# A nanobody against a Bacteroidota translation initiation factor

The target was a translation initiation factor from Bacteroidota, possibly a single domain of it: MSKKNRNGIVYSTDPNYQYDYGNSSQRNTLPPEQQTLYLRREVRNGKPVIVIKEFIGKNEDLKELEKKLKNHCGVGGSNKDGDILIQGENKEKIQAFLVKLGYKTKG

The starting nanobody, numbered sequentially along its chain, was: QVQLVETGGGLVQAGGSLRLSCVASGGTSGIIVLGWFRQAPGKERDFVAGITLLVDKKYYQDSVKGRFTISRDNAKNTVYLQMNSLKPEDTAVYYCKAVVLDERDPFLNYDVWGRGTLVTVSS

Here is the predicted structure of the unmutated complex.
């Protein structure tokens, strides 16, 4: 194994350098400033929710972020398939809070 | 405007230790993240460690976990990087970074960088 070795890697020429770090919900959690969270308004089971997508990190860190968002907004929520769902229509409040935590955001 | 000044770099033998300091000044009330990056010759600038100030949560690159410790002194607007068990591959210019809330757009933050301090680890 050339390159980096210890694989995964940091660098060989297979899709190497950043690649096998794909979309697993169990990969190491990126610092907030190194990831962008996408916010969407959706309706699920007839109720408005805000969906926070594309979190990169371990599931326990996703759950911790969900808890902070629920507490910040004073509402319920859940997580599913690597997404956080927060009840209601508090998109702008959620986005500003994520920015204060250091995340980049879109949506 | 936020300004960052790093100190503490130098030459050290493998297995040794160094402590880096970064003092922030200027409009520091908007700082939400403080951290360290490094750039080895011919490589991109890579994350080393960071701390999110709102929730006091620390992050480390895997290769430095257990060897490097980030900490801060709120009263002095200073962030530290204690580097133990140094290896030749830790040789790099180390940069302090701040993430600062935009004063006019609550959905935006931006980065401020220090000038860097050189750490050389000899074998």
């Amino acid at each position: 194994m050339s390159k980096k070795n210890r694989n995964g890697i940091v660098y060989s020429t297979d899709p190497n350098y950043q690649y096998d770090y794909g979309n697993s919900s169990q990969r190491n959690t990126l610092p907030p400033e190194q990831q962008t969270l996408y916010l969407r308004r959706e309706v699920r089971n007839g109720k408005p929710v805000i969906v926070i997508k594309e979190f990169i990190g371990k599931n326990e860190d996703l759950k911790e972020l969900e808890k902070k968002l629920k507490n910040h907004c004073g509402v319920g929520g859940s997580n599913k398939d690597g997404d956080i769902l927060i009840q209601g229509e508090n998109k702008e409040k959620i986005q500003a809070f994520l920015v204060k935590l250091g995340y980049k955001t879109k949506g | 405007q936020v300004q960052l000044v790093e100190t503490g770099g130098g030459l050290v033998q493998a297995g040794g230790s160094l402590r880096l300091s970064c003092v922030a000044s200027g409009g520091t009330s908007g700082i939400i993240v403080l951290g360290w990056f490094r750039q080895a010759p011919g490589k991109e600038r890579d994350f080393v460690a960071g701390i999110t100030l709102l929730v006091d949560k620390k992050y480390y690159q895997d290769s430095v976990k257990g060897r490097f410790t980030i900490s801060r002194d709120n009263a002095k607007n200073t962030v530290y990087l204690q580097m133990n068990s140094l290896k030749p591959e830790d040789t790099a210019v180390y940069y302090c970074k701040a993430v600062v809330l935009d004063e006019r757009d609550p959905f935006l933050n931006y980065d401020v960088w220090g000038r860097g301090t050189l750490v050389t680890v000899s074998s």

Nothing here was measured, and every structure and outcome was a computed prediction.

## CDR1, CDR3 and the target helix around Lys100

The first design changed the binder's Gly30 to Asn, at a CDR1 position with no consistent target contact. The predicted outcome was essentially no change in binding relative to the parent, the best design so far. Asn30 found no lasting partner either, so the added amide probably had little to act on.

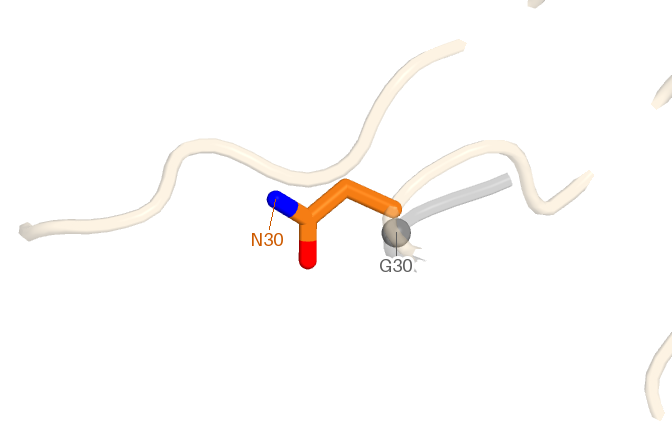
Gly30 to Asn, with no target residue near enough to draw; close-ups show the old side chain in gray, the new one in orange and target residues in blue. Only one of the repeated predictions is pictured each time, with dashes for its possible hydrogen bonds; some don't hold up in repeat predictions, and the text doesn't count them.

The next edit was Ile32 to Gly, also in CDR1, where the isoleucine lay against the target's Lys100. The thing to know about this edit was that it greatly weakened the predicted interaction. The binder could no longer be placed reliably. Glycine probably cost both a nonpolar contact with the lysine and some rigidity in the loop.

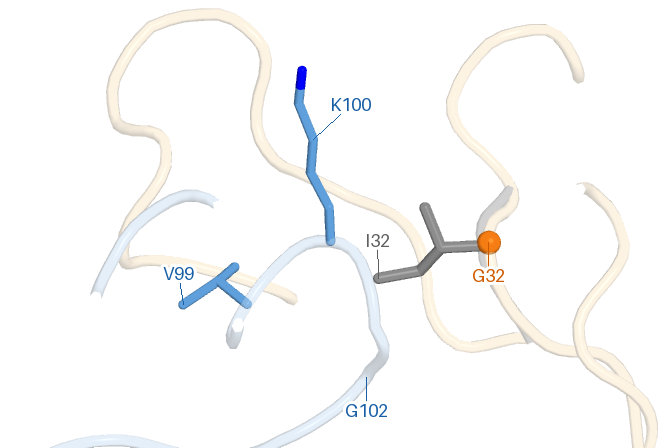
Ile32 to Gly, overlaid on the parent's pose, with target Val99, Lys100 and Gly102.

In CDR3, the binder's Leu101 rested on the target's Val99 and Lys100. Changing Leu101 to Gln brought a large predicted regression from the parent, and no dependable pose emerged. Glutamine is similar in size but polar, which suggested that the valine and the hydrocarbon stem of the lysine needed a hydrophobic partner.

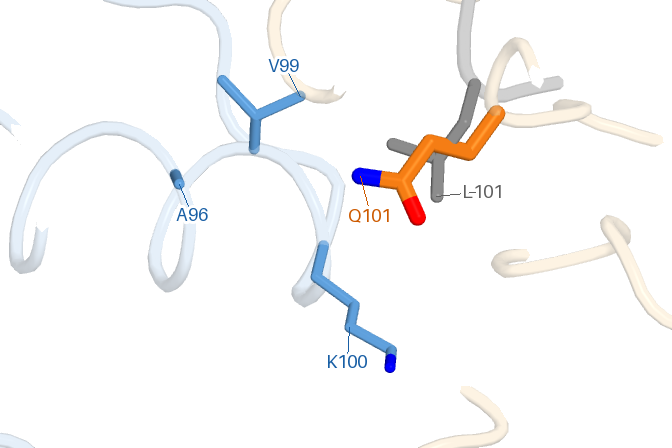
Binder Leu101 to Gln, with target Ala96, Val99 and Lys100.

Pro106 to Thr concerned a CDR3 residue that only grazed the target's Ala96 and Val99. This edit tended to leave modelled binding alone, and the parent was kept. Threonine brushed the same two residues, so the proline ring seemed to be needed neither for contact nor for loop shape.

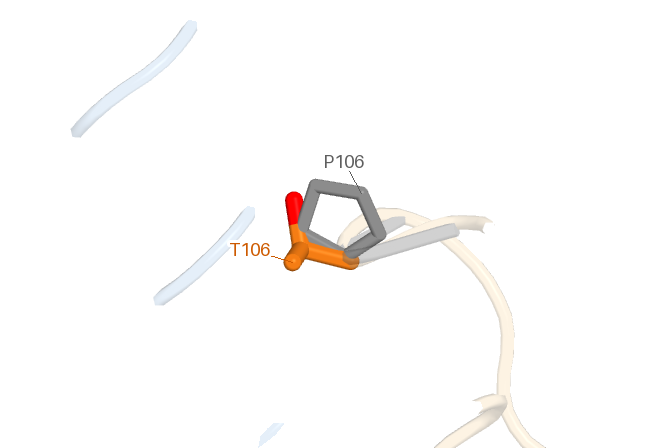
Pro106 to Thr, with no target residue near enough to draw.

## The target's Leu30 to Glu33 loop and the helix around Gln95

The binder's Tyr59, in CDR2, lay across the target's Leu30, Pro31 and Pro32. When the binder took on Tyr59 to Leu, the predicted result was a severe loss of binding, with no trustworthy pose. Aromatic rings stack well against prolines, and a shorter, branched side chain probably could not cover the same stretch.

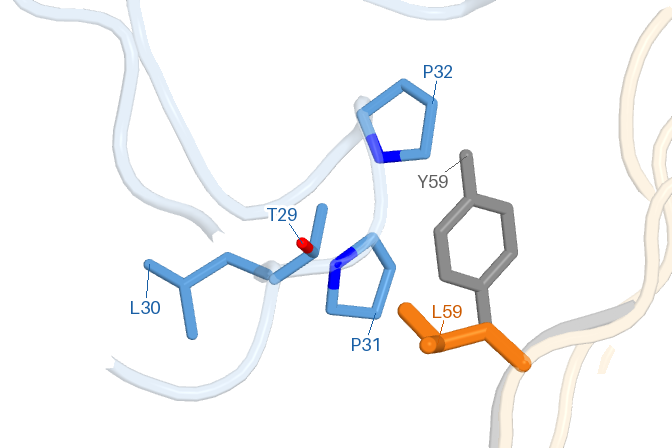
Tyr59 to Leu, overlaid on the parent's pose, with target Thr29, Leu30, Pro31 and Pro32.

Lys97 to Arg altered a CDR3 residue that leaned on the target's Glu33 and formed a salt bridge with it. Predicted engagement fell far below the parent's. Arginine kept both interactions, but the binder's Asn109 lost its hydrogen bonds to the target's Val99 backbone and Lys104, and the binder's Asp111 lost its salt bridge to Lys104. The bulkier charged group may have displaced the far end of CDR3.

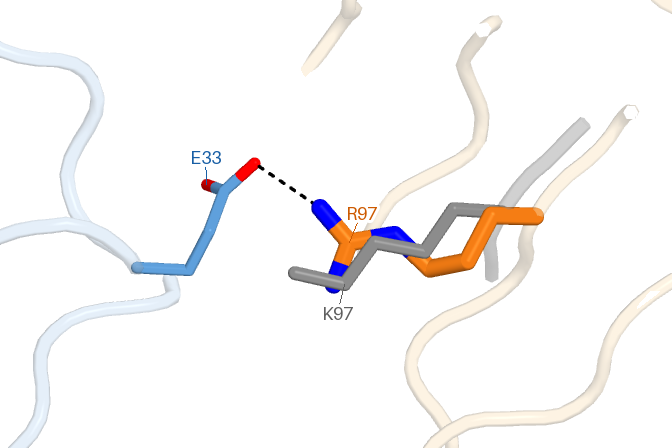
Binder Lys97 to Arg, with target Glu33.

Phe107 to Asn replaced a CDR3 ring that spanned the target's helical residues Glu92, Gln95 and Ala96. The computed outcome was a loss, though a smaller one than the earlier setbacks. Asparagine reached only Gln95. A broad nonpolar face apparently covered this helix better than a short amide did.

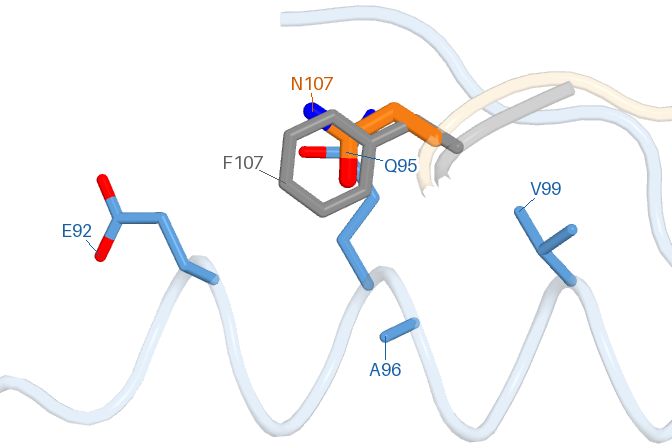
Phe107 to Asn, with target Glu92, Gln95, Ala96 and Val99.

## CDR1 and CDR2 against the target's Lys100, Leu101 and Pro32

Ile32 to Val returned to the CDR1 residue that touched the target's Lys100. This edit strengthened the predicted interaction, and the design became the new parent. Valine held the same contact, so the contacts alone did not explain the gain. Taken with the glycine result, it suggested that a compact, branched, nonpolar side chain suited the site.

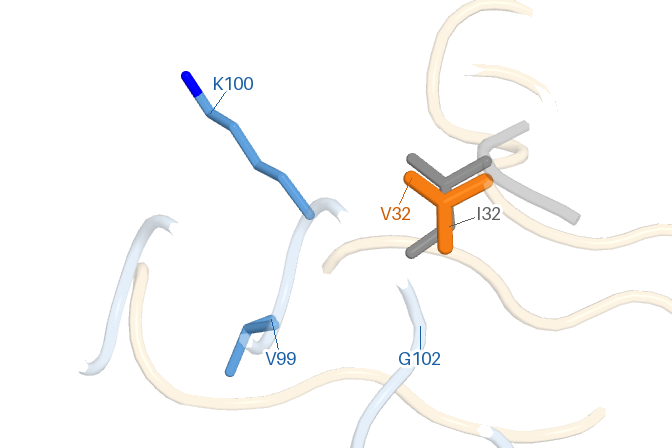
Ile32 to Val, with target Val99, Lys100 and Gly102.

In CDR2, the binder's Thr52 sat against the target's Pro32. Thr52 to Val was a predicted improvement on the parent and was carried forward alongside Val32. Valine kept Pro32 and also reached the target's Leu101, while the binder's Leu54 lost touch with target Lys100. Exchanging a hydroxyl for a methyl preserves shape, so the benefit probably came from a better match to two hydrophobic neighbours.

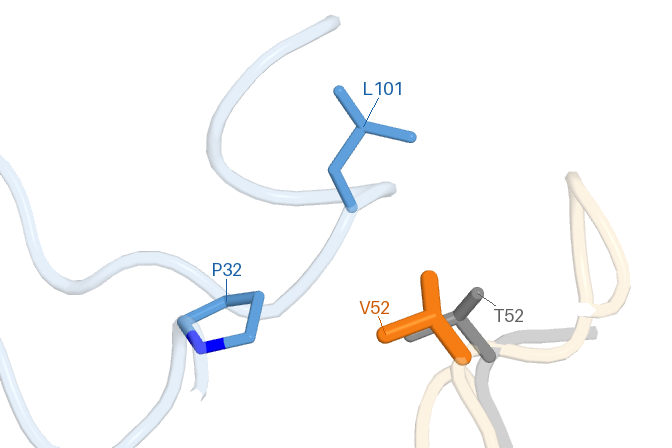
Thr52 to Val, with target Pro32 and Leu101.

## CDR3 beside the target's Glu33

The binder's own Val99, in CDR3, touched the target's Glu33. An edit of Val99 to Tyr worsened modelled binding sharply. Tyrosine contacted the target's Glu33, Gly102 and Lys104, but the binder moved. Its Leu54 traded target Phe97 for Lys100, its Phe107 traded target Glu92 for Val99, and its Asn109 lost the hydrogen bond to the target's Val99 backbone. The ring was probably too large to fit without disturbing the rest of the interface.

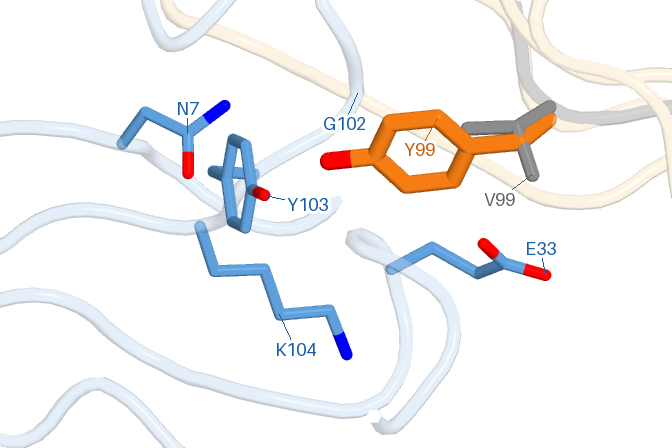
Binder Val99 to Tyr, with the parent overlaid on the new pose and target Asn7, Glu33, Gly102, Tyr103 and Lys104.

Val99 to Lys put a positive charge where the same binder valine had met the target's Glu33. The predicted result was a large loss of binding. Lysine formed no salt bridge and merely skimmed the target's Val99. As the pose changed, the binder's Phe47 picked up Glu33, but its Val52, Leu54 and Val55 parted from the target's Pro32, Leu101 and Lys68, respectively. Both replacements pointed to limited room here, even for a complementary charge.

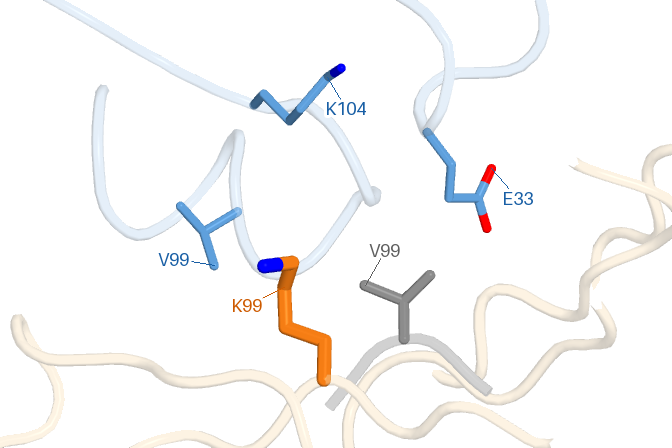
Binder Val99 to Lys, with target Glu33, Val99 and Lys104.

## CDR2 along the target's prolines

Val52 to Ile enlarged the binder residue touching the target's Pro32 and Leu101. Predicted engagement was comparable to the parent's, so valine stayed. Isoleucine kept both partners, and new contacts appeared from binder Phe37 to target Gln34 and from binder Lys57 to target Glu64. The site seemed to accept either branched hydrophobic residue, and the extra contacts brought no clear benefit.

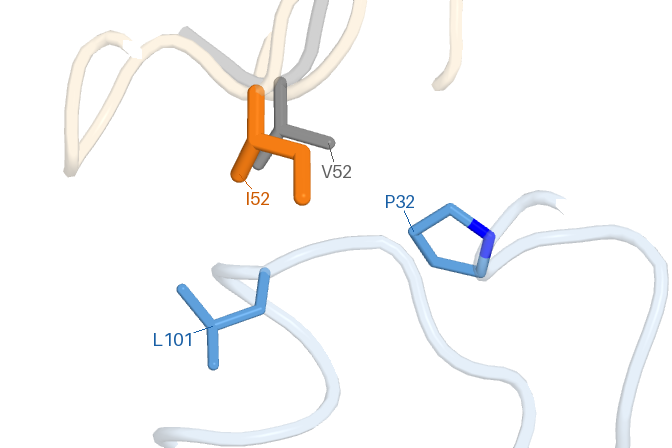
Val52 to Ile, with target Pro32 and Leu101.

Tyr59 to Asn placed a small amide where the binder's ring had covered the target's Leu30, Pro31 and Pro32. The predicted outcome was a heavy loss. Asparagine held no stable contact, the binder settled differently, and its Val52 came away from Pro32. The tyrosine therefore appeared to help position its CDR2 neighbours as well.

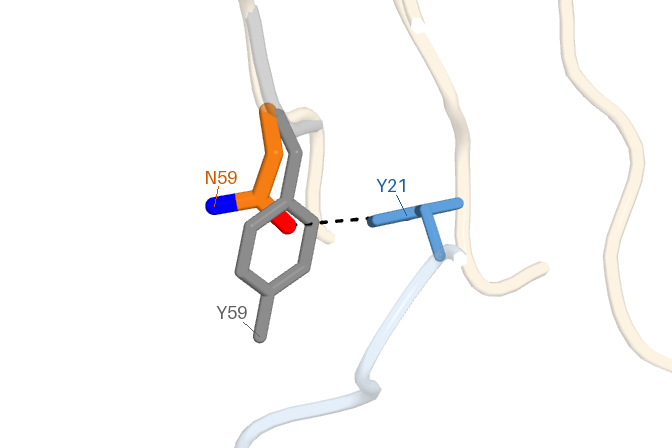
Tyr59 to Asn, with the parent overlaid on the new pose and target Tyr21.

Tyr59 to Asp offered a negative charge to that same leucine and pair of prolines. This greatly weakened the predicted interaction and left the binder's placement uncertain. A short carboxylate is costly to remove from water, and these nonpolar side chains probably offered nothing in compensation.

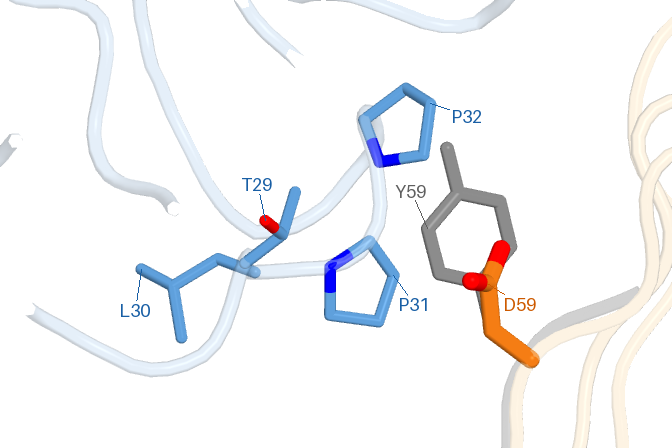
Tyr59 to Asp, overlaid on the parent's pose, with target Thr29, Leu30, Pro31 and Pro32.

Tyr59 to Leu was then repeated in the parent carrying Val32 and Val52, where the ring still covered the target's Leu30 to Pro32. It was a steep predicted regression, again without a reliable pose. Since nonpolar, polar and charged replacements all fared badly, the ring's size and flatness probably mattered more than hydrophobicity alone.

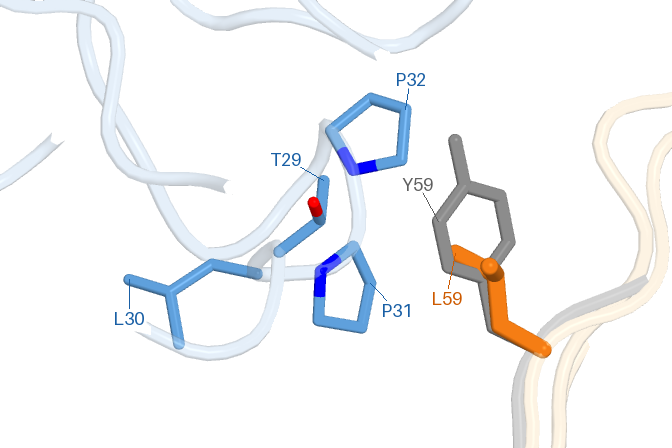
Tyr59 to Leu in the later parent, overlaid on that parent's pose, with target Thr29, Leu30, Pro31 and Pro32.

## CDR3 around the target's Val99

Leu108 to Lys introduced a charge at a CDR3 position that only brushed the target's Val99. It left modelled binding about where it was, and was not kept. Lysine made the same glancing contact, probably with its charged tip free in solvent.

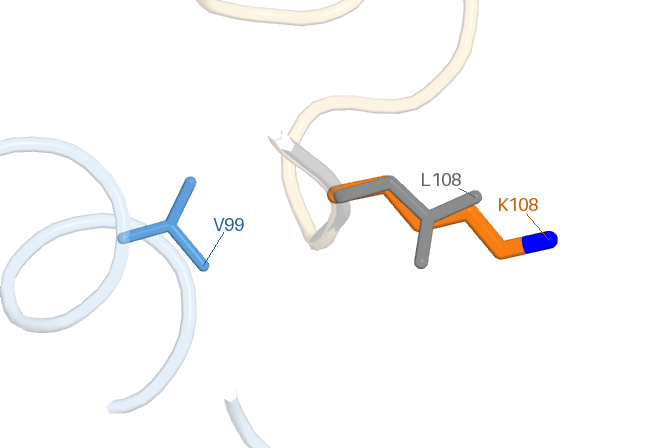
Leu108 to Lys, with target Val99.

Leu108 to Ile moved the branch point of that binder side chain, at the edge of the target's Val99. The predicted result was no real change in binding, and leucine was retained. Isoleucine touched the valine just as lightly, which suggested that no snug pocket was selecting for shape.

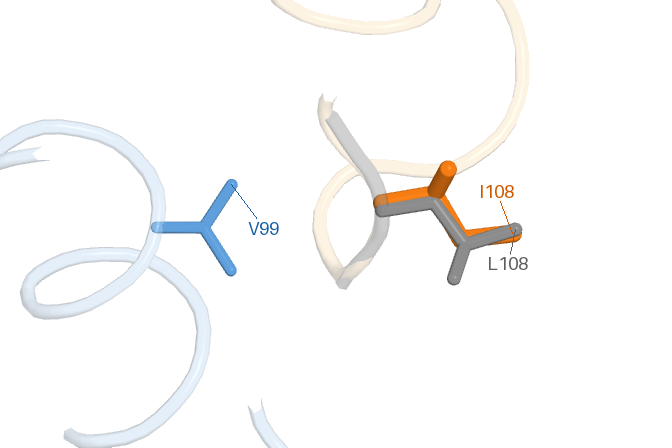
Leu108 to Ile, with target Val99.

Asn109 to Val changed a CDR3 residue that lay against the target's Val99 and hydrogen-bonded to Lys104 and to the backbone of Val99 and Tyr103. Predicted engagement was greatly reduced. The new valine retained only a faint contact with target Val99, the pose moved, and the salt bridge from binder Asp111 to target Lys104 disappeared. An amide can both donate and accept hydrogen bonds, whereas a valine side chain can do neither, which likely left this end of CDR3 unanchored.

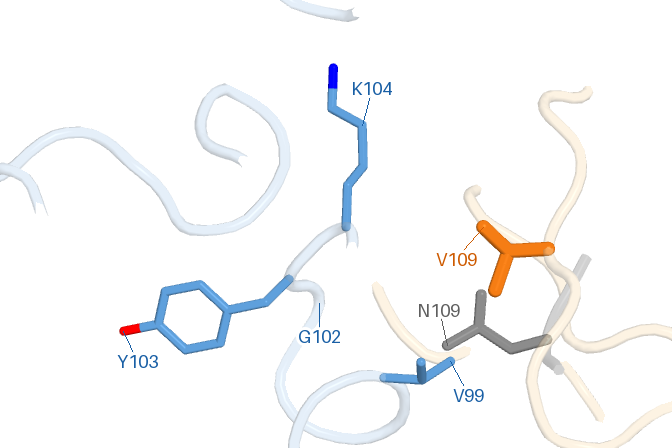
Asn109 to Val, with target Val99, Gly102, Tyr103 and Lys104.

Leu108 to Met put a flexible, unbranched side chain where the binder's leucine had skimmed the target's Val99. The computed outcome was about level with the parent, which was kept. Methionine too made only marginal contact, consistent with a largely exposed position.

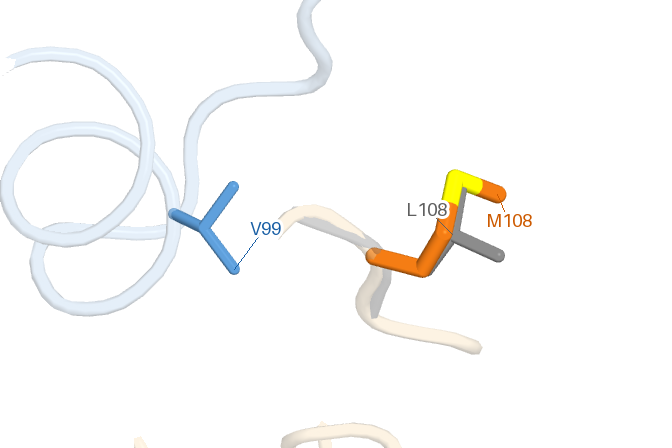
Leu108 to Met, with target Val99.

## The whole interface

The best design overall carried Ile32 to Val and Thr52 to Val. It was predicted to bind far better than the starting nanobody, with a confidently modelled interface.

Its sequence was: QVQLVETGGGLVQAGGSLRLSCVASGGTSGIVVLGWFRQAPGKERDFVAGIVLLVDKKYYQDSVKGRFTISRDNAKNTVYLQMNSLKPEDTAVYYCKAVVLDERDPFLNYDVWGRGTLVTVSS

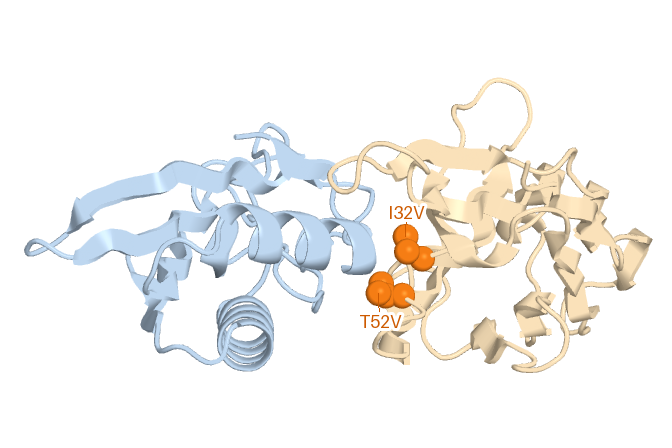
The final complex, with the target in pale blue, the binder in pale orange and the side chains that differ from the start as orange spheres.

The predictions favored compact hydrophobic side chains at two binder sites: valine at 32 against the target's Lys100, and valine or isoleucine at 52 against the target's Pro32 and Leu101. They also favored keeping the binder's Tyr59 over the target's prolines, its Leu101 and Phe107 along the helix from Glu92 to Lys100, and its small Val99 beside target Glu33. The preferred polar anchors were binder Lys97, paired with target Glu33, and binder Asn109, bonded to the target's backbone and Lys104.

Other binder contacts persisted but were never edited, so their importance was untested. These included the salt bridges from Lys57 to target Asp61 and Glu64 and from Asp111 to target Lys104, along with the nonpolar contacts of Phe47, Leu54 and Val55. Binder positions 30, 106 and 108 tolerated the edits tried without a predicted gain.

On the binder, the predictions argued against glycine at 32, giving up the aromatic rings at 59 and 107, a polar residue at 101, larger side chains at 97 and 99, and removing the amide at 109.